User: The target is putative 6-carboxy-5,6,7,8-tetrahydropterin synthase (QueD) from Pyrococcus abyssi.

Target sequence: MKRVVSIKRRIYWTKEFDSSHFLELEYESKCRRLHGHTYRVEVEIEGEPNEHGMIFDFNHLSELIKTLDHKVIVSEKWVRYEEGYVLIEKNDKLLKLPRSEVVVIDKPNVTAEYIAEWISERILENAGENVREIRVRVWEDPRSYAEITLTLKPQGS

Starting antibody Fv, numbered sequentially along each chain: VH: QVQLVESGGGVVQPGRSLRLSCTASGFVFSSFRMHWVRQAPAKGLEWVATISYDASKKQYADSVEGRFTFSRDNSQDTLYLQLNSLRPEDTAVYYCAKIAYRNEWYFDYWGQGTMVTVSS VL: AIRMTQSPSSFSASTGDRVTITCRASVGISNYVAWYQQKSGKAPKFLIYKASTLQSGVPSRFSGSGSGTDFTLTINSLQSEDFATYYCQQYLGYPLTFGQGTRVEIT

The two are predicted to dock like this:
């Protein structure tokens, strides 16, 4: 094996989900209105196989993205809770939706960048010491995406 | 690996104050709502307080409202709980706890706890 | 506040026994119920969410059921490491509340 200097291992996973959202913007934009996208998420994870021979379990990714699918995604900054409901107040909107139909993210806005960031952070929480890099792309349409890359420090730092 | 480590407990007389700390690692702390839960000796669990990811929203159990103040320092991944006007019924192990990654208010990770004893 | 009432408060059991713990909410809480295990001197360990979904790594002998107001935790074929106190918790709304606990003891 003298011709092989090193081995890098990476997995790739992708899934679509349908969600509605709006943006908090200080200027006029259609994005301030409640509207939907078919998002596409791409996930790349670099690392070493764990005790089960996996870098990361694809079922965790599927479960995470399933929590976003067919939901209204809103910022935690815009919400109040009434037992079983989420009240959403922003951009001259007042919505009362069943809690099961809303995903509240701990971000100040619901841009593709913040959605990608939110996803990457939940992947990190389930990543073992064998993971070195997590990359997430979120496509709002076929032409544009936002990307977050988390580079993880070696163990013992 | 998510880790939560509480400190700052001790033995104090009624009416005195303590400040508890919780240091977090293994997750993006600044993006998660955090909680305090306590347990009196040989008793059940009692939720105490919650704080939003940016500290802009806080809620307290009726038993501690007006006396306890929850805060966070996201630059140091640290929670604080200021315990003022302590009473004997505040005697408990205090745990910091993280909600699950689905933003549901059940606690998938707990610290080891720090003991607060309030006695004359 | 939503009250969570557990029963029994305690009982004795032997390894291999089937153990059932019940939890009743004072109002309908759908499936917003979690279950925890706590061993003496330790922090609670998370077991079940959404009334019936096992957390990854929890042994399959644990199961949860219920919706609305009545919930159960079942341990099918109790093991030596399962002697502990078990708590239910509602997370429909604040204040978050726990049952008073059920202690499972060695016969």
């Amino acid at each position: 094996m003298k011709r092989v200097v090193s081995i890098k291992r990476r997995i790739y996973w992708t899934k679509e989900f349908d969600s509605s959202h709006f943006l908090e913007l200080e200027y006029e934009s259609k994005c301030r209105r409640l509207h939907g996208h078919t998002y596409r998420v791409e996930v790349e994870i670099e690392g070493e196989p764990n005790e089960h021979g996996m870098i990361f379990d694809f079922n965790h990714l599927s479960e995470l993205i399933k929590t976003l699918d067919h939901k209204v995604i809103v910022s935690e900054k815009w919400v109040r809770y009434e037992e079983g409901y989420v009240l959403i107040e922003k951009n001259d909107k007042l919505l009362k939706l069943p809690r099961s139909e809303v995903v509240v993210i701990d971000k100040p806005n619901v841009t593709a960048e913040y959605i990608a960031e939110w996803i990457s952070e939940r992947i990190l929480e389930n990543a073992g010491e064998n993971v070195r890099e997590i990359r997430v792309r979120v496509w709002e349409d076929p032409r544009s995406y936002a990307e977050i890359t988390l580079t993880l420090k070696p163990q013992g730092s | 690996q998510v880790q939560l480590v509480e400190s700052g407990g001790g033995v104090v007389q009624p009416g005195r104050s303590l400040r508890l700390s919780c240091t977090a690692s293994g997750f993006v702390f600044s993006s998660f709502r955090m909680h305090w839960v306590r347990q009196a000796p040989a008793k059940g669990l009692e939720w105490v307080a919650t704080i939003s990811y940016d500290a802009s929203k806080k809620q307290y159990a009726d038993s501690v409202e007006g006396r306890f103040t929850f805060s966070r320092d996201n630059s140091q991944d640290t929670l604080y709980l200021q315990l003022n006007s302590l009473r004997p019924e505040d005697t408990a192990v205090y745990y910091c706890a993280k909600i699950a990654y689905r933003n549901e208010w059940y606690f998938d990770y707990w610290g080891q706890g720090t003991m607060v004893t309030v006695s004359s | 506040a939503i009250r969570m009432t557990q029963s029994p408060s305690s009982f004795s059991a032997s390894t291999g026994d089937r153990v059932t713990i019940t939890c009743r909410a004072s109002v309908g809480i759908s499936n917003y119920v979690a279950w925890y295990q706590q061993k003496s001197g330790k922090a609670p360990k998370f077991l079940i969410y959404k009334a019936s979904t096992l957390q990854s790594g929890v042994p399959s002998r644990f199961s949860g059921s219920g919706s609305g107001t009545d919930f159960t935790l079942t341990i099918n074929s109790l093991q030596s490491e399962d002697f502990a106190t078990y708590y239910c918790q509602q997370y429909l709304g604040y204040p978050l509340t726990f049952g008073q606990g059920t202690r499972v003891e060695i016969t």

Reply: All structures and binding changes here are predicted by a computational model, not measured.

User: The first mutant combines heavy Phe32Gln, heavy Tyr101Val and light Gly93Gln. The phenylalanine rests on target Arg122 and Glu125, the tyrosine contacts target Leu64 and Arg122, and the glycine grazes target Arg99. What happens?

Reply: Predicted binding is essentially unchanged, so the starting design remains the incumbent. Both glutamines only brush the target, while heavy Val101 still lies against target Arg122. New contacts elsewhere, including a hydrogen bond from heavy Ser56 to target Lys77, may offset the lost aromatic packing.

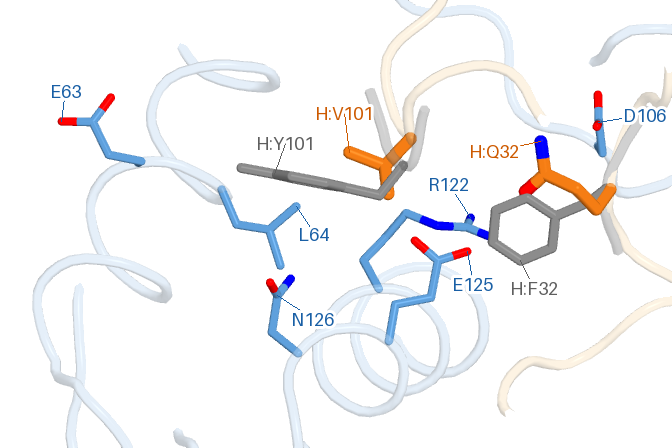
Heavy Tyr101Val and Phe32Gln near target Leu64, Arg122 and Glu125, with old side chains gray, new ones orange and target residues blue. In every panel, a dashed line is a polar contact in that particular model; the description keeps to bonds found in a majority of the models.

User: What about heavy Val28Lys, heavy Ser31His and light Tyr32Gln? The valine sits against target Glu121, the serine hydrogen-bonds to target Lys107 and Glu121, and the tyrosine leans on target Arg99.

Reply: This is a far poorer predicted binder. It cannot be placed reliably on the target, so contacts offer no explanation and no single substitution can be blamed.

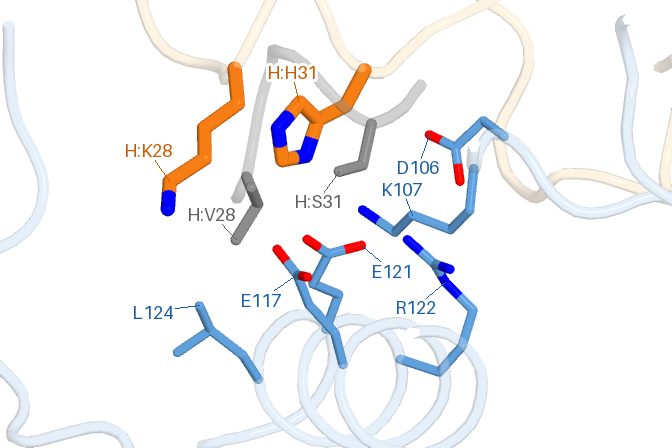
Heavy Ser31His and Val28Lys with target Lys107, Glu117 and Glu121.

User: Next are heavy Phe32Tyr, heavy Ala100Trp and light Gly93Ser. The phenylalanine meets target Arg122 and Glu125, the alanine has no consistent partner, and the glycine skims target Arg99.

Reply: Predicted binding is improved, and this mutant becomes the incumbent. Heavy Tyr32 stays against target Arg122 and hydrogen-bonds to Glu125. Heavy Trp100 just reaches target Thr67, and light Ser93 brushes target Glu83. Adding a hydroxyl while keeping the ring plausibly suits an arginine flanked by glutamates, though the three substitutions share the credit.

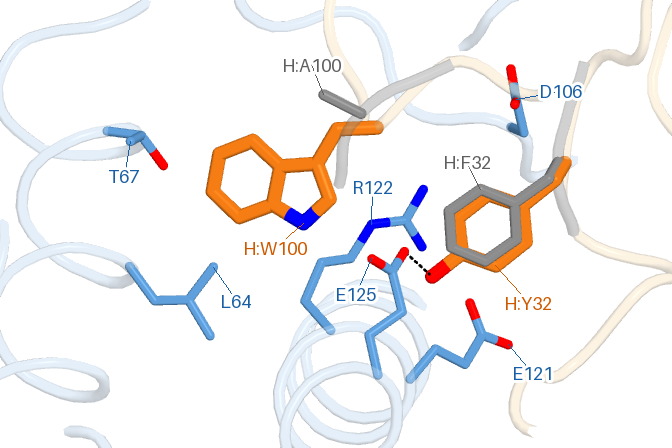
Heavy Phe32Tyr and Ala100Trp with target Thr67, Arg122 and Glu125.

User: How do heavy Tyr32Lys and Arg33His fare? The tyrosine has those contacts with target Arg122 and Glu125. The arginine forms a salt bridge with target Glu76, and its backbone hydrogen-bonds to target Asp106.

Reply: Predicted binding is greatly reduced. Heavy Lys32 forms salt bridges with target Glu121 and Glu125 but sits near the positive Arg122, while heavy His33 hardly reaches target Glu76 and Asp106. Repulsion and the loss of the arginine's bonds probably outweigh the new charge pairs.

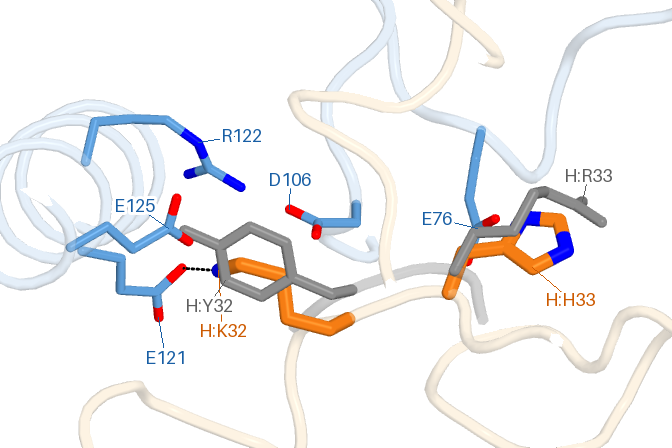
Heavy Tyr32Lys and Arg33His with target Glu76, Asp106, Glu121, Arg122 and Glu125.

User: Consider heavy Tyr32Phe, Trp100Ala and Tyr101His. Heavy Tyr32 engages target Arg122 and Glu125, heavy Trp100 grazes target Thr67, and heavy Tyr101 now lies against target Thr67, Trp118 and Arg122.

Reply: The combination is predicted to be very harmful, and no dependable structure of the complex emerges. The first two substitutions restore starting residues, so suspicion falls on heavy His101, whose smaller, more polar ring may cover this patch poorly. Its effect is not isolated, however.

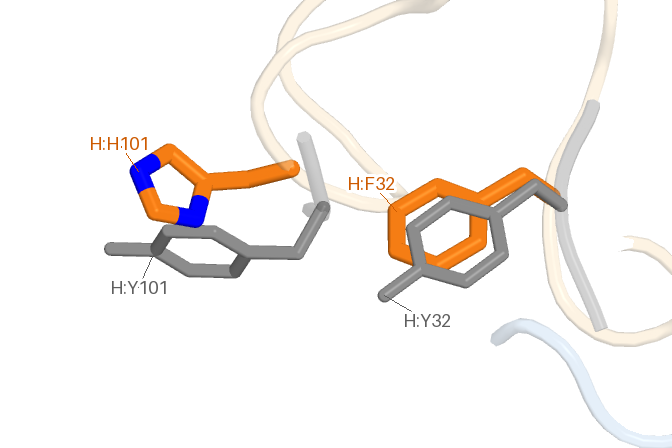
Heavy Tyr101His and Tyr32Phe, with the old binder laid onto the new pose.

User: Suppose the same heavy Tyr32Phe and Trp100Ala come with heavy Ser31Asp, replacing the serine that hydrogen-bonds to target Lys107 and Glu121.

Reply: That makes a much poorer predicted binder, with no trustworthy placement. Aspartate could be repelled by target Glu121, adding to any cost of the reversions, but this is only an inference from the serine's surroundings.

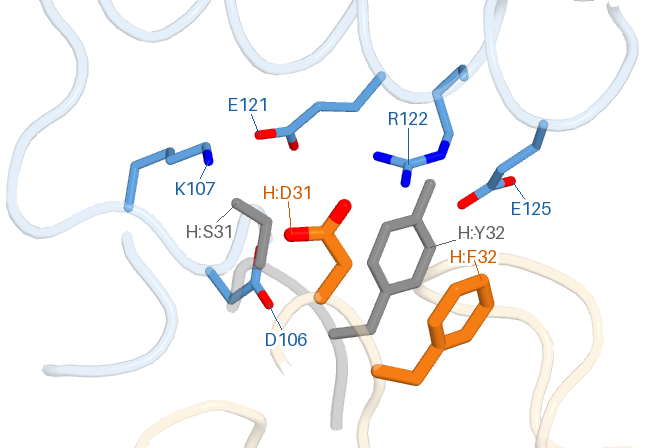
Heavy Ser31Asp and Tyr32Phe with target Lys107, Glu121, Arg122 and Glu125.

User: What of heavy Tyr53Val with light Leu92His? The tyrosine covers target Glu76, Asp106 and Lys107. The leucine touches target Glu83, and its backbone hydrogen-bonds to target Arg99.

Reply: Predicted binding is sharply reduced. Heavy Val53 reaches only target Asp106, whereas light His92 keeps the leucine's contacts and adds target Gly84. Losing the broad aromatic ring therefore seems the likelier cause, although the histidine may contribute.

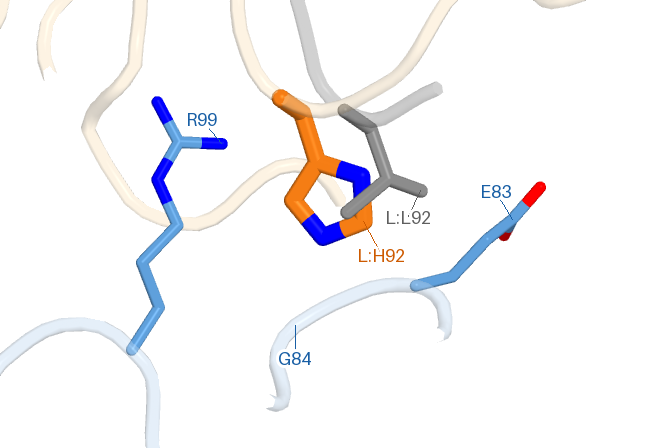
Light Leu92His with target Glu83, Gly84 and Arg99.

User: Now heavy Tyr32Phe and Trp100Ala accompany heavy Lys57Gly. The lysine forms a salt bridge with target Glu76 and hydrogen-bonds to the backbones of target Glu76 and Val79.

Reply: Together they are predicted to be strongly harmful, and the binding geometry is uncertain. Glycine has no side chain to supply the lysine's charge or hydrogen bonds, a plausible cost that cannot be separated from the two reversions.

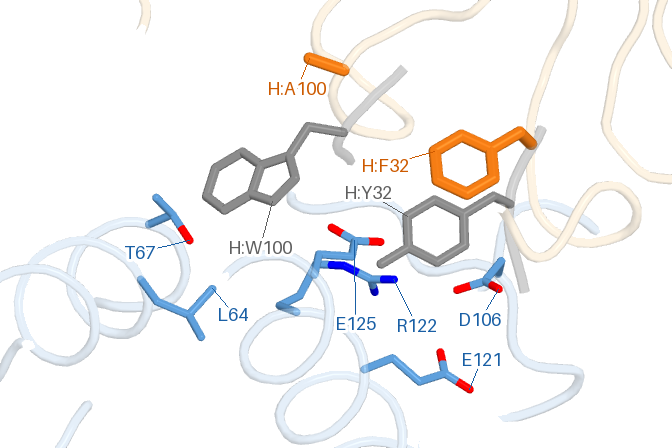
Heavy Tyr32Phe and Trp100Ala with target Leu64, Thr67, Arg122 and Glu125.

User: What do light Val27Lys and Leu92Tyr do? The valine has no stable contact, while the leucine meets target Glu83 and bonds through its backbone to target Arg99.

Reply: They give a better predicted binder, which becomes the incumbent. Light Lys27 forms a salt bridge with target Glu83. Light Tyr92 keeps the bond to target Arg99, lies across target Glu83 and Gly84, and hydrogen-bonds to that glycine's backbone. Either charge pairing or fuller coverage of this loop could explain the gain.

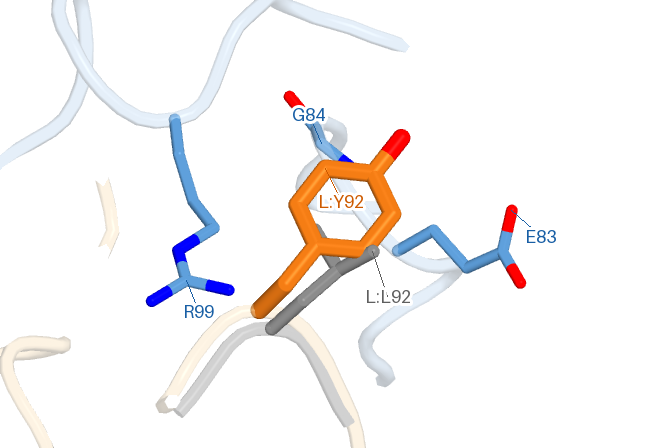
Light Leu92Tyr with target Glu83, Gly84 and Arg99.

User: And light Lys27His alone, replacing the lysine paired with target Glu83?

Reply: It is predicted to be harmless, and the incumbent keeps its lysine. Light His27 makes no lasting contact, so the salt bridge looks dispensable. That points toward light Tyr92 as the source of the previous gain, although new contacts, such as heavy Trp100 against target Glu125, could be compensating.

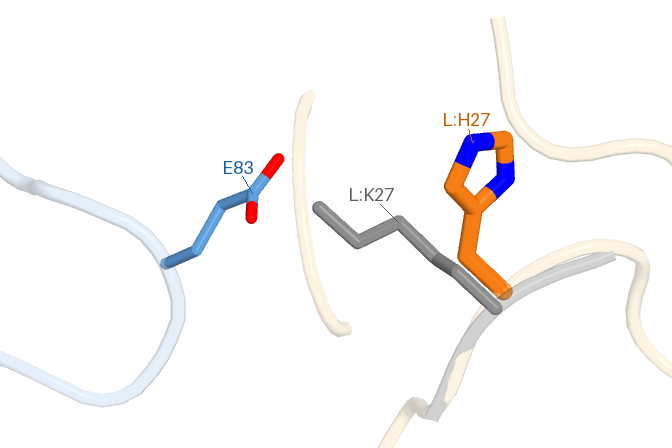
Light Lys27His with target Glu83.

User: Heavy Arg102 currently rests on target Thr67 and Val103, close to the positive Lys71. What does heavy Arg102Ala do?

Reply: The substitution is predicted to be helpful and joins the incumbent. Heavy Ala102 settles against target Val104, and its backbone hydrogen-bonds to target Asp106. Removing the arginine probably relieves repulsion from target Lys71 and may let the loop sit more favorably.

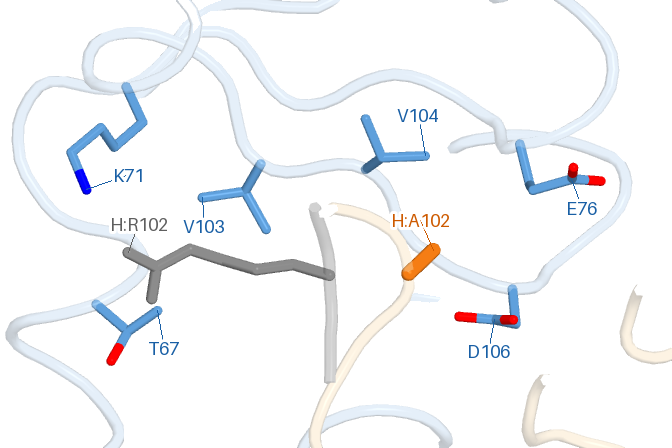
Heavy Arg102Ala with target Thr67, Lys71, Val103, Val104 and Asp106.

User: Take heavy Ala102Glu with light Ser56Tyr. The alanine contacts target Val104 and Asp106, and the serine hydrogen-bonds to target His60.

Reply: Predicted binding is about unchanged, so neither is carried forward. Heavy Glu102 touches target Val104 and hydrogen-bonds to target Tyr81, but approaches the target's acidic Glu76 and Asp106. Light Tyr56 rests on target His60 and hydrogen-bonds to target Asp57. New contacts may balance repulsion, so heavy position 102 need not be tiny, at least in this pairing.

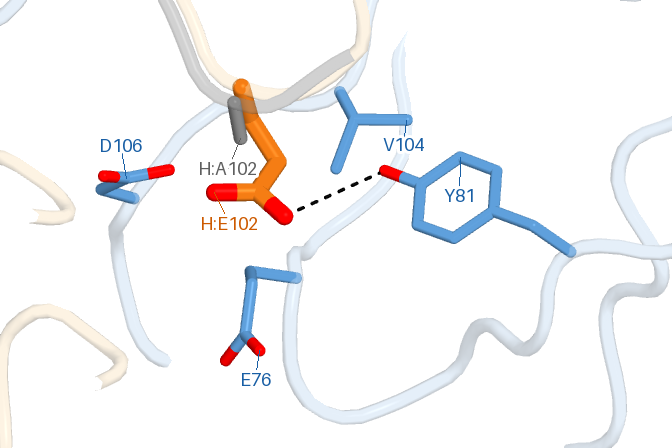
Heavy Ala102Glu with target Glu76, Tyr81, Val104 and Asp106.

User: How about heavy Ser31His, Arg33His and Asn103Leu? The serine bonds to target Lys107 and Glu121, and the arginine to target Glu76 and Asp106. The asparagine touches target Tyr81 and hydrogen-bonds to target Arg99 and the backbones of target Val102 and Val104.

Reply: This mutant is a far poorer predicted binder, with no reliable pose to inspect. Leucine cannot reproduce an amide's hydrogen bonds, but both histidines also appear in earlier mutants with much reduced predicted binding, so the cause remains unresolved.

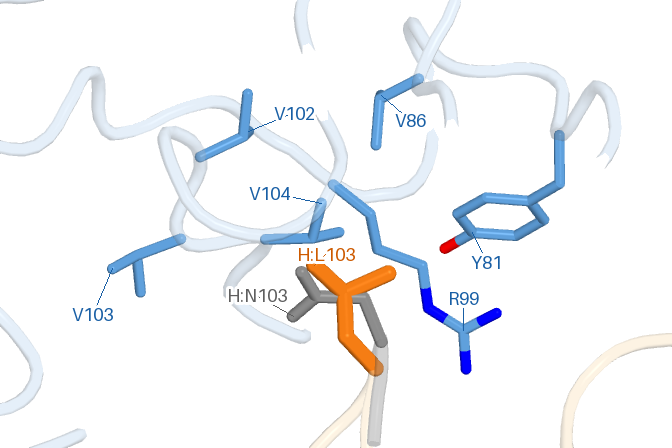
Heavy Asn103Leu with target Tyr81, Arg99, Val102 and Val104.

User: What follows from heavy Arg33Lys, heavy Trp100Gly and light Tyr92Trp? The arginine holds target Glu76 and Asp106, the tryptophan now lies against target Leu64, Thr67 and Arg122, and the tyrosine contacts target Glu83, Gly84 and Arg99.

Reply: Predicted binding is probably reduced, and the incumbent stays. Heavy Lys33 preserves the arginine's interactions, and light Trp92 keeps the tyrosine's while adding a hydrogen bond to target Glu83. Heavy Gly100 loses steady contact, making the missing tryptophan the likeliest cost, though the salt bridge from heavy Asp54 to target Lys77 also disappears.

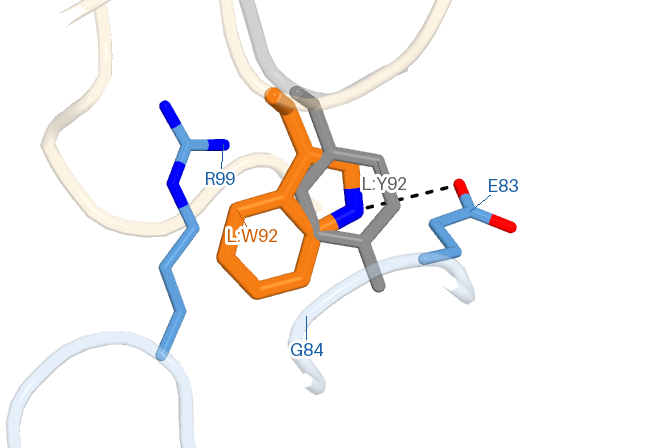
Light Tyr92Trp with target Glu83, Gly84 and Arg99.

User: Which design ranks highest overall?

Reply: The incumbent carrying heavy Phe32Tyr, Ala100Trp and Arg102Ala with light Val27Lys, Leu92Tyr and Gly93Ser. It is a far better predicted binder than the start, and its interface is modelled with confidence.

Its sequence: VH: QVQLVESGGGVVQPGRSLRLSCTASGFVFSSYRMHWVRQAPAKGLEWVATISYDASKKQYADSVEGRFTFSRDNSQDTLYLQLNSLRPEDTAVYYCAKIWYANEWYFDYWGQGTMVTVSS VL: AIRMTQSPSSFSASTGDRVTITCRASKGISNYVAWYQQKSGKAPKFLIYKASTLQSGVPSRFSGSGSGTDFTLTINSLQSEDFATYYCQQYYSYPLTFGQGTRVEIT

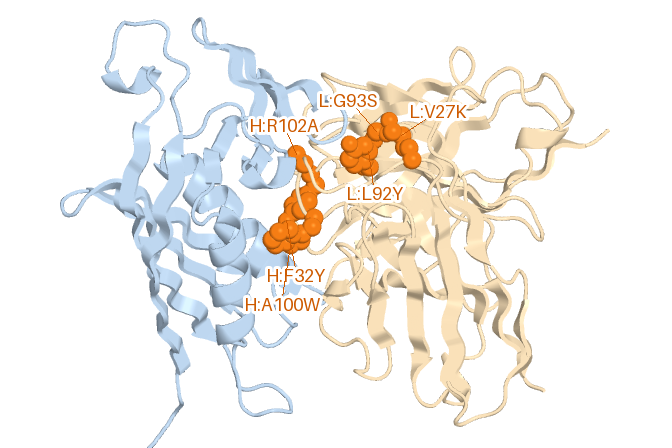
The whole complex, with the target pale blue, the binder pale orange and side chains that differ from the start as orange spheres.

User: What does this target want from a binder?

Reply: The predictions favor aromatic side chains at heavy 32, 100 and 101 against the target helices bearing Leu64, Thr67, Trp118 and Arg122. They also favor tyrosine at heavy 53, over target Glu76 and Lys107, and at light 92, over target Glu83 and Gly84. Heavy Trp105 and light Tyr32 add packing around target Arg99.

The preferred polar contacts come from positive side chains at heavy 33 and 57 facing target Glu76, a small hydroxyl at heavy 31 between target Lys107 and Glu121, and an amide at heavy 103 bonding to the target backbone. Most of these preferences are inferred from combined substitutions, whereas single ones indicate that alanine is favored over arginine at heavy 102 and that light 27 can do without its salt bridge.

The predictions argue against positive charge beside target Lys71 or Arg122, bulky or acidic residues at heavy 31, and removing the rings at heavy 53 or 100.